# Changing a nanobody against the AbiEii toxin

The target is the bacterial nucleotidyl transferase AbiEii, the toxin of a type IV toxin-antitoxin system.

Target sequence: MVVDLLFASSGIEREIAQAAERIEIIPGLTLPVATAGHLIALKLLARDDERRPRDAADLRNLAEVASTEDRDVARKAVELITARGFGRDRDLPQALDSLGIPD

Starting nanobody, numbered sequentially: QLQLQESGPGLVKPSETLSLTCTVSGGSISSGYVFWGWIRQPPGKGLEWIGHIIAIILTYYNPSLENRVTISVDTSKNQFSLKLSSVTAADTAVYYCARVDLGRRGSNPRLYRGQGTLVTVSS

Predicted complex (target, then binder):
């Protein structure tokens, strides 16, 4: 499975690839899908309301569909991005808390 | 209503790059938890996934295509594209651009695709 991030590195590309689910969209056609938790973490990292104006709305939509497991993944992901030095001077744990995702 | 339309050359010479564009109308390419991608059907064969972009942030490619694939997005034109390099006769197929709505948990995925465009790789 080849995974490519459209923006600068997150430092967690291996974790994203390992956690991806394979979803059969029609009989005989199966695709890899990043978890909602990882997508939340990446959108928080890449957020730029001027250059990427849709990310704010996407984050709200992802938070609505996120399971308890997805929320745990998002928490671990933002912490790991930050610990590995890829947080881009953002307080990603604070940004995650601001989405209103309960622990 | 959402529509996807493929465009690009129908004939490509071996070793060159196949290049297609999908133009999206009736909806924004920048929408939420959706895939935008490419699938193909070689003559007499089933559908084969080429690659897709999810949530306009991650791109996945079929590893069987040996890193010959690039998918890109132009949100300002509401378009996304496919480049497949170093083509051979085996790449002759009907190519479809597609959107997949994953929806909420427990919902069936919904697939939208274009009418398809035949690309022939021939001298």
């Amino acid at each position: 499975m080849v995974v490519d991030l459209l923006f600068a590195s997150s430092g967690i590309e291996r974790e994203i690839a390992q956690a991806a689910e394979r979803i059969e969209i029609i009989p005989g056609l199966t695709l890899p899908v990043a978890t909602a938790g990882h997508l939340i973490a990446l959108k928080l990292l890449a957020r730029d309301d001027e250059r990427r104006p849709r990310d704010a709305a996407d984050l709200r939509n992802l938070a609505e569909v996120a399971s308890t497991e997805d929320r745990d993944v998002a928490r671990k992901a933002v912490e790991l991005i930050t610990a590995r030095g890829f947080g881009r001077d953002r307080d990603l744990p604070q940004a995650l808390d601001s989405l209103g995702i309960p622990d | 209503q959402l529509q996807l339309q493929e465009s690009g050359p129908g004939l490509v010479k071996p070793s060159e790059t196949l290049s297609l564009t999908c133009t999206v109308s009736g909806g924004s390419i920048s929408s939420g938890y959706v895939f935008w991608g490419w699938i193909r059907q070689p003559p007499g064969k089933g559908l084969e996934w080429i690659g897709h972009i999810i949530a306009i942030i991650l791109t996945y490619y079929n590893p069987s295509l040996e890193n010959r694939v690039t998918i890109s997005v132009d949100t300002s034109k509401n378009q996304f594209s496919l480049k497949l390099s170093s083509v051979t006769a085996a790449d002759t197929a009907v190519y479809y651009c597609a959107r997949v709505d994953l929806g909420r948990r427990g919902s069936n995925p919904r697939l939208y695709r274009g009418q398809g465009t035949l690309v022939t790789v021939s001298s």

All structures and outcomes here are computed predictions, plausible but untested by experiment.

## Candidate 1

Is the I57Y variant predicted to bind more strongly?

Prediction: No, more weakly. In the binder's CDR2, Ile57 rests against target Phe7, Leu42 and Lys43 and shares a backbone hydrogen bond with Leu6. Tyrosine loses all of this and only grazes target Arg52, suggesting that the ring fits poorly.

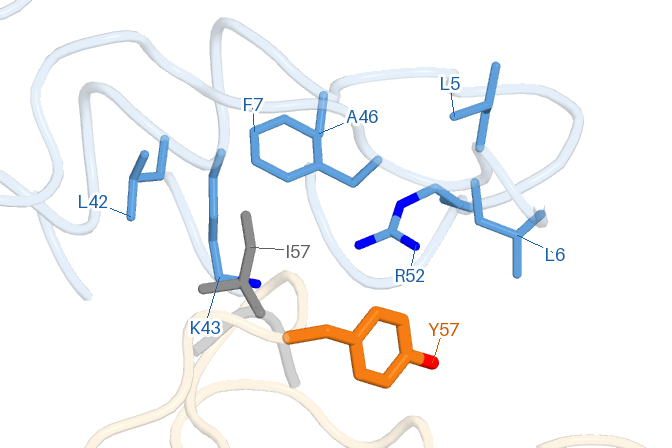
I57Y near target Leu6, Phe7 and Leu42, with the old side chain gray, the new orange and the target blue. Each close-up shows one of several predicted models, with close polar atoms joined by dashes; only those that persist from model to model count as bonds in the text.

## Candidate 2

What is the call on S30M with L102F: keep, cut or indifferent?

Prediction: Indifferent; modelled binding is flat. The binder's CDR1 position 30 loosens against target Arg54, while CDR3 Phe102 settles onto target Ile23 and Val33. The effects may cancel, or both may be small.

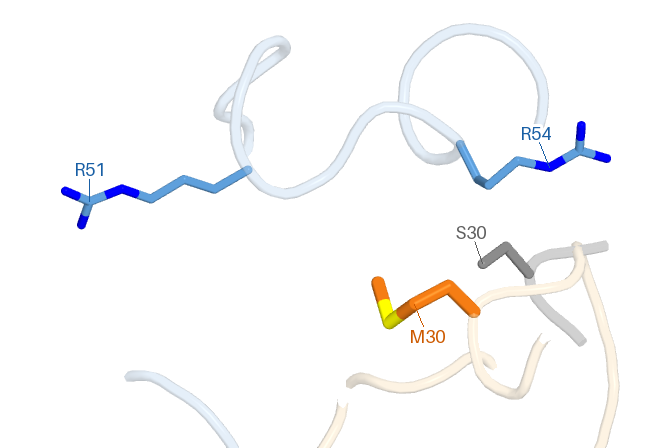
S30M beside target Arg51 and Arg54.

## Candidate 3

Would L58W be expected to bind less well than the parent sequence?

Prediction: No, about as well. The larger CDR2 side chain keeps target Leu42 and trades Leu5 for Glu13, Ile16 and Ala34. Its neighbours lose contacts with target Arg52 and Phe7, possibly offsetting the extra reach.

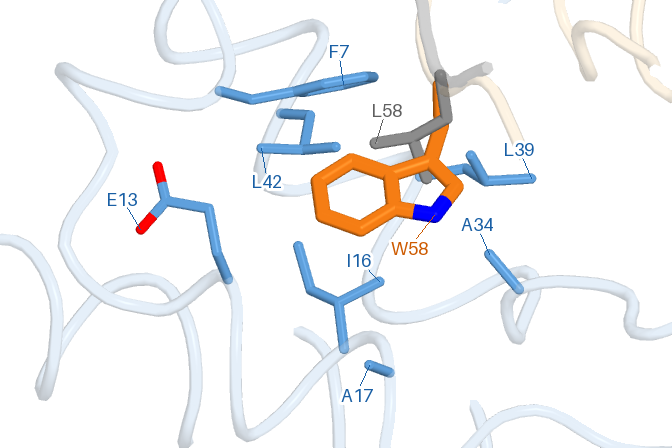
L58W among target Glu13, Ile16, Ala34 and Leu42.

## Candidate 4

Is T59R with R105H predicted to bind better or worse?

Prediction: Neither; about the same. Binder Arg59 keeps the backbone bond to target Asp4, adds a salt bridge there and lies against Leu6. In CDR3, histidine gives up Arg105's salt bridge to target Asp70, so one charge pair replaces another.

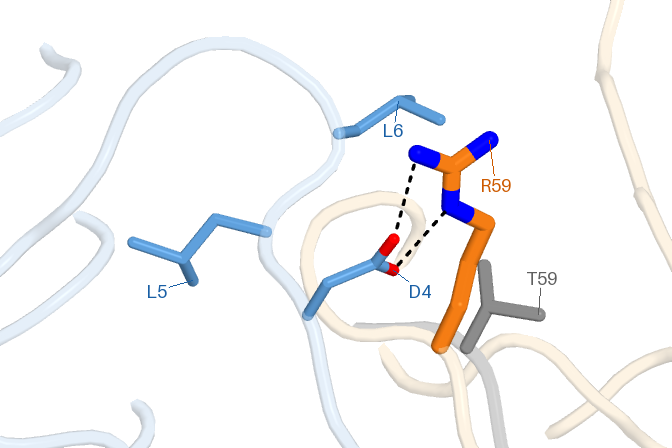
T59R beside target Asp4, Leu5 and Leu6.

## Candidate 5

Is S31Y with G103V predicted to bind more strongly?

Prediction: No, it appears comparable. Binder position 31 only brushes target Asp58 either way, and CDR3 Val103 finds no lasting partner. The added bulk seems to go unused.

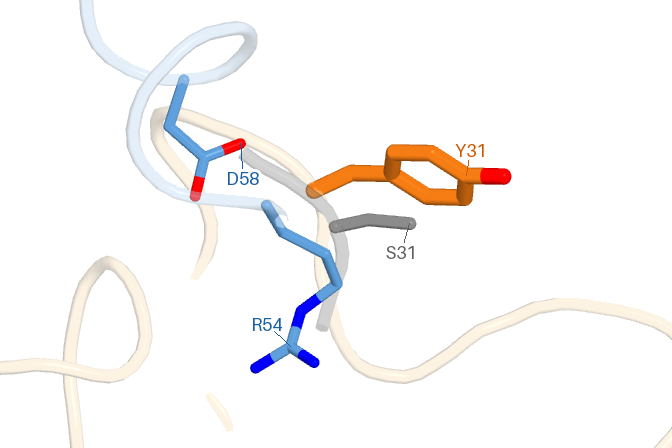
S31Y near target Arg54 and Asp58.

## Candidate 6

Y33F with Y60S: keep, cut or indifferent?

Prediction: Cut; computed binding worsens. Binder Phe33 still meets target Leu39 and Leu62. In CDR2, serine loses Tyr60's packing against target Met1, Val3 and Ala34 and its hydrogen bond to Ala34, and only skims Pro32. The nanobody also shifts. Lost packing is a plausible cause, though neither change is tested alone.

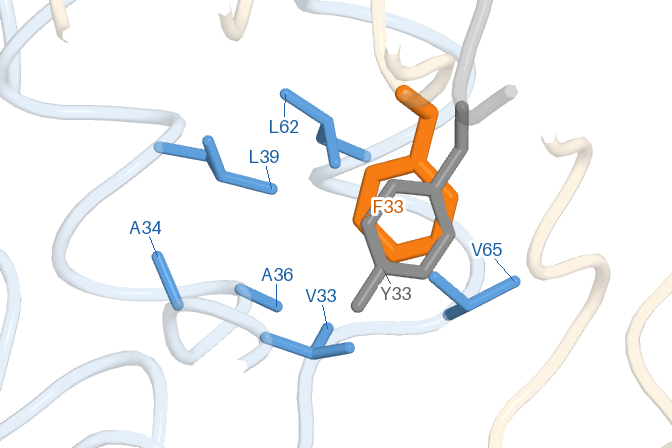
Y33F near target Leu39 and Leu62.

## Candidate 7

Would T59R with Y60F be expected to bind less well than the parent sequence?

Prediction: No, better, and both changes are carried forward. Binder Arg59 adds a salt bridge to target Asp4, a hydrogen bond to Leu5's backbone and contact with Leu6. Binder Phe60 lacks the hydroxyl that bonded to target Ala34, but retains the ring's packing and reaches Ala20.

Arginine suits the acidic partner, yet T59R brought no predicted gain alongside R105H, so the credit stays with the pair.

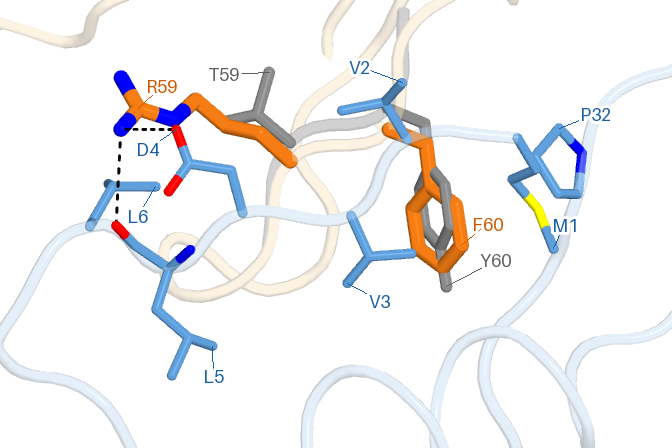
Y60F and T59R along target Met1 to Leu6, with Pro32.

## Candidate 8

Is L102Y with R104N predicted to bind better or worse than the new parent sequence?

Prediction: Neither; much the same. In CDR3, Tyr102 adds target Ile23 to its Val33 contact, while Asn104 exchanges a salt bridge with target Glu64 for contact with Val65.

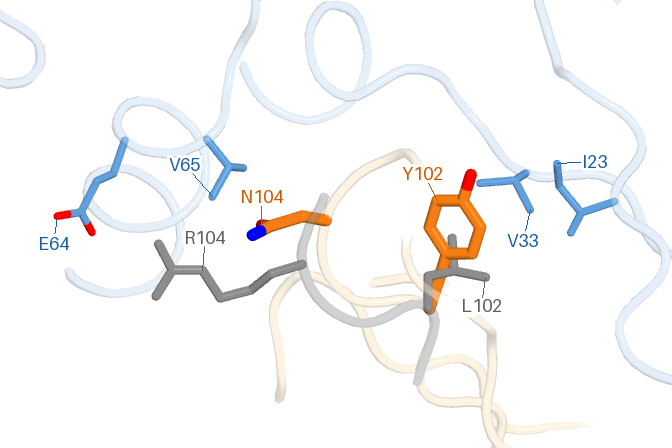
L102Y and R104N near target Ile23, Val33, Glu64 and Val65.

## Candidate 9

Is S30Y predicted to strengthen binding?

Prediction: No, it looks comparable. Binder Tyr30 stays against target Arg54 and adds a hydrogen bond through its own backbone, something that needs no aromatic ring.

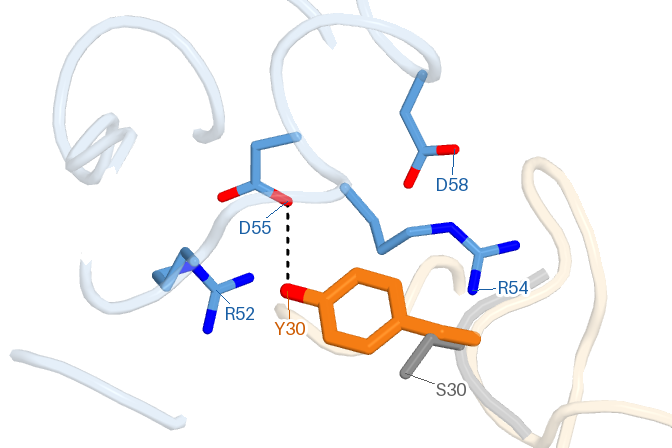
S30Y near target Arg54 and Asp58.

## Candidate 10

What is the call on I54V with R104Y?

Prediction: Indifferent; modelled binding holds level. The shorter Val54 in CDR2 falls away from target Leu39, and binder Tyr104 touches target Val65 instead of pairing with Glu64. Neither lost contact appears essential.

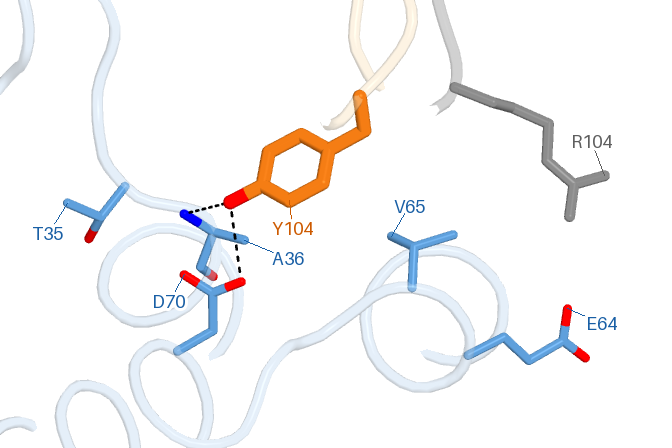
R104Y near target Glu64 and Val65.

## Candidate 11

Would R59W with R104N be expected to bind less well than the parent sequence?

Prediction: No, about as well. The salt bridges to target Asp4 and Glu64 both disappear. Binder Trp59 keeps the backbone bond and spreads across target Asp4, Leu5 and Leu6, so packing may substitute for charge.

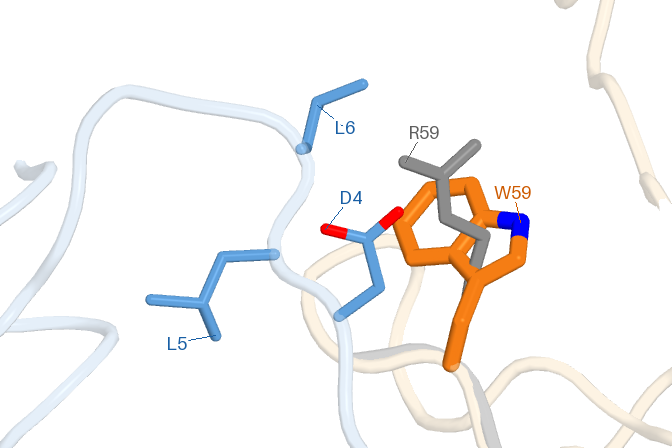
R59W beside target Asp4, Leu5 and Leu6.

## Candidate 12

Is F35Y predicted to bind better or worse?

Prediction: Neither; about the same. In CDR1, Tyr35 keeps target Val33 and gains a hydrogen bond to Ala34's backbone, but leaves Leu31. Binder Ala55 also loses its bond to target Lys43, making this look like an even trade.

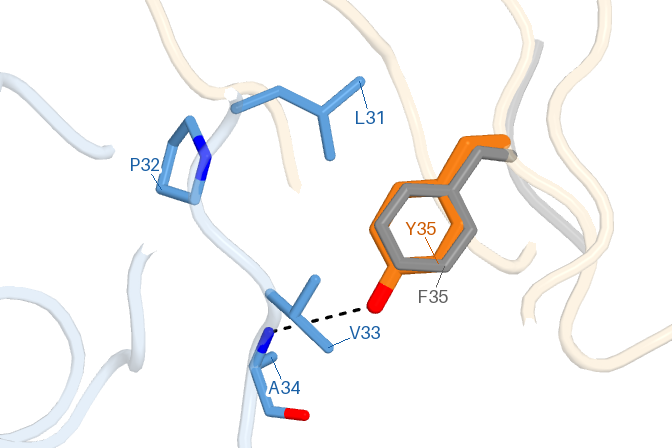
F35Y beside target Leu31, Val33 and Ala34.

## Candidate 13

Is I57Y with R59N predicted to bind more strongly?

Prediction: No, more weakly. Binder Tyr57 finds hydrogen bonds to target Arg52 and Asp55, but loses Leu42 and the backbone bond to Leu6. Binder Asn59 holds no stable contact. As in candidate 1, tyrosine may be pushing CDR2 off the target strand, though asparagine could contribute.

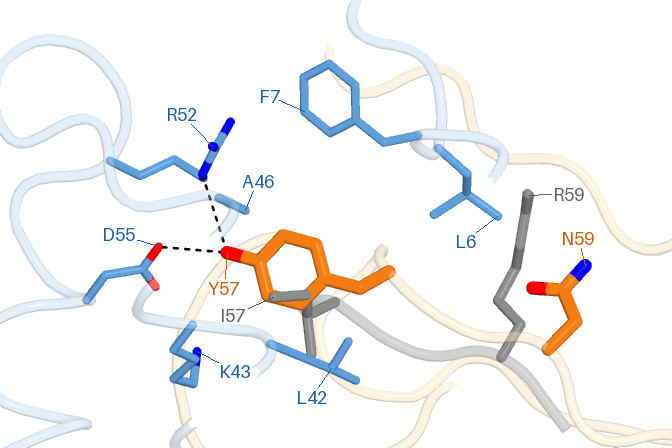
I57Y and R59N with target Leu6, Leu42, Arg52 and Asp55.

## Candidate 14

S30V with H52M: keep, cut or indifferent?

Prediction: Cut; computed binding worsens greatly. In the parent sequence, CDR2 His52 sits against target Leu31 and Pro32 and hydrogen-bonds to Pro32's backbone, which methionine's side chain cannot do. Other changes at binder position 30 are tolerated, casting suspicion on H52M. However, the candidate cannot be placed reliably on the target, so contacts cannot confirm this.

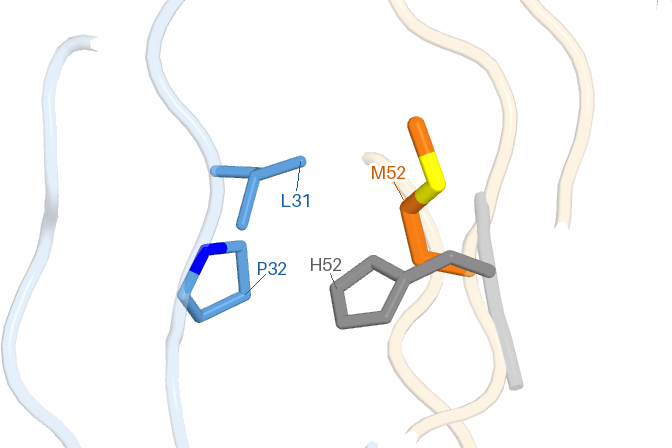
H52M overlaid on the parent's pose, near target Leu31 and Pro32.

## Candidate 15

Would F60V with G106R be expected to bind less well than the parent sequence?

Prediction: No, better, and both changes are kept. Binder Val60 holds target Met1 and Val3 but releases Ala20, Pro32 and Ala34, while CDR3 Arg106 merely brushes target Ser67. Elsewhere, binder Tyr33 gains target Val33 and Ala36, binder Ala55 regains target Leu39, and binder His52 loses its contacts. The gain may reflect this resettling, with neither change isolated.

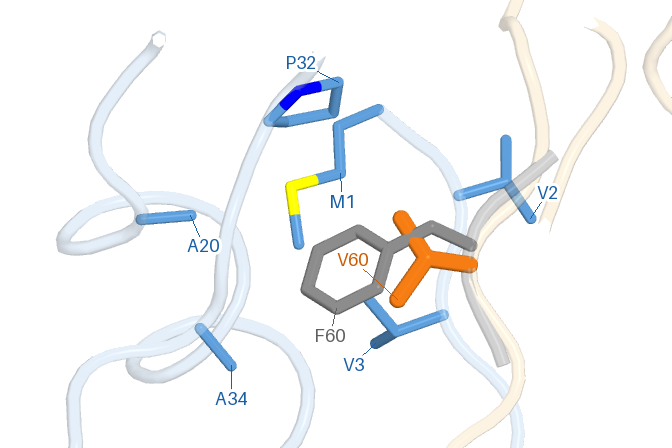
F60V near target Met1, Val3 and Pro32.

## Candidate 16

Is R59Y with Y61F predicted to bind better or worse?

Prediction: Neither; much the same. These CDR2 positions keep their backbone bonds to target Asp4 and Val2, although the Asp4 salt bridge goes. Backbone pairing seems to matter more here than charge.

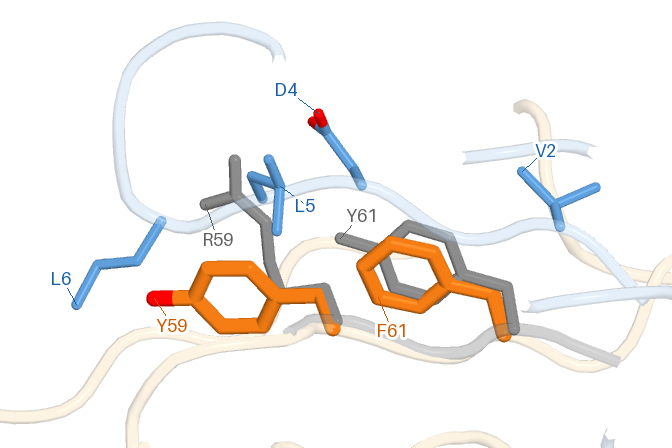
R59Y and Y61F along target Val2, Asp4 and Leu6.

## Candidate 17

Is S31T predicted to bind more strongly?

Prediction: No, it appears comparable. Threonine retains a hydroxyl but loses binder Ser31's hydrogen bond to target Asp58, suggesting that this bond contributes little.

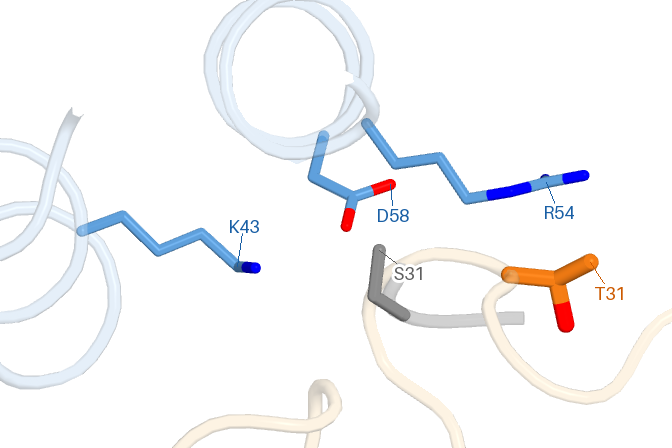
S31T near target Lys43, Arg54 and Asp58.

## Candidate 18

What is the call on F35L?

Prediction: Keep; modelled binding improves, and the change joins the parent sequence. Binder Phe35 lies against target Leu31 and Val33, whereas leucine hardly reaches Leu31. Binder His52, however, recovers its hydrogen bond to target Pro32. The smaller side chain may give the histidine room to settle, since its own contacts do not explain the gain.

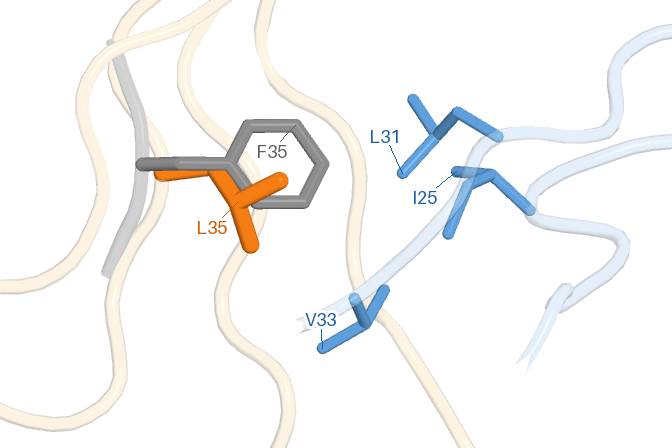
F35L near target Ile25, Leu31 and Val33.

## Candidate 19

Would Y33L with L58W be expected to bind less well than the parent sequence?

Prediction: No, about as well. Binder Leu33 gives up tyrosine's broad contact with target Val33 to Ala36, including its hydrogen bonds, and touches only Asp58 and Leu62. Binder Trp58 trades target Val3 and Leu5 for Ile16, Ala17, Val33 and Ala34. The nanobody shifts, and its Ile57 loses the backbone bond to target Leu6. The new hydrophobic packing may compensate.

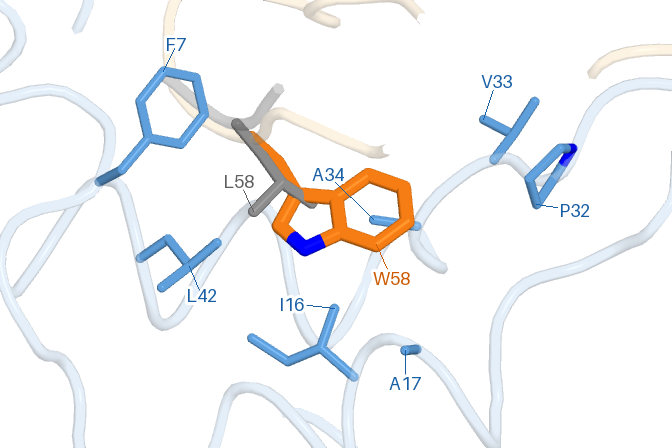
L58W among target Ile16, Ala17, Val33 and Leu42.

## The final design and what the target wants

Candidate 18 is the best overall. It carries F35L, T59R, Y60V and G106R, has a confidently modelled interface and is predicted to bind far better than the start.

Final sequence: QLQLQESGPGLVKPSETLSLTCTVSGGSISSGYVLWGWIRQPPGKGLEWIGHIIAIILRVYNPSLENRVTISVDTSKNQFSLKLSSVTAADTAVYYCARVDLGRRRSNPRLYRGQGTLVTVSS

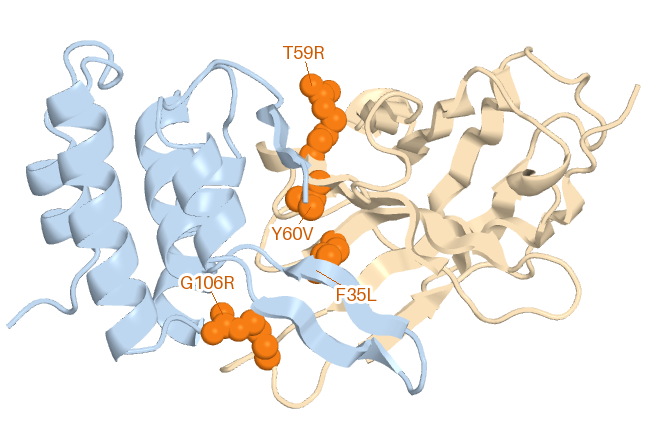
The final complex, with the target pale blue, the binder pale orange and changed side chains as orange spheres.

The predictions favor a CDR2 that runs along the target's first strand, with binder positions 57, 59 and 61 pairing by backbone with target Leu6, Asp4 and Val2. Isoleucine suits position 57, against target Leu42 and Lys43. Position 58 accepts leucine or tryptophan, and 59 accepts arginine or a large aromatic.

They also favor moderate hydrophobic size nearby in the binder: leucine at 35, and valine at 60 together with Arg106, which in the final model pairs with target Glu21 and Asp70. Binder His52 appears worth preserving for its bond to target Pro32. Binder Tyr33 makes broad contact, though leucine is tolerated alongside Trp58.

The predictions argue against tyrosine at binder position 57 and, less certainly because they come only in paired changes, methionine at 52, asparagine at 59 and serine at 60. The changes tried at binder positions 30, 31 and 102 to 104 bring no predicted gain.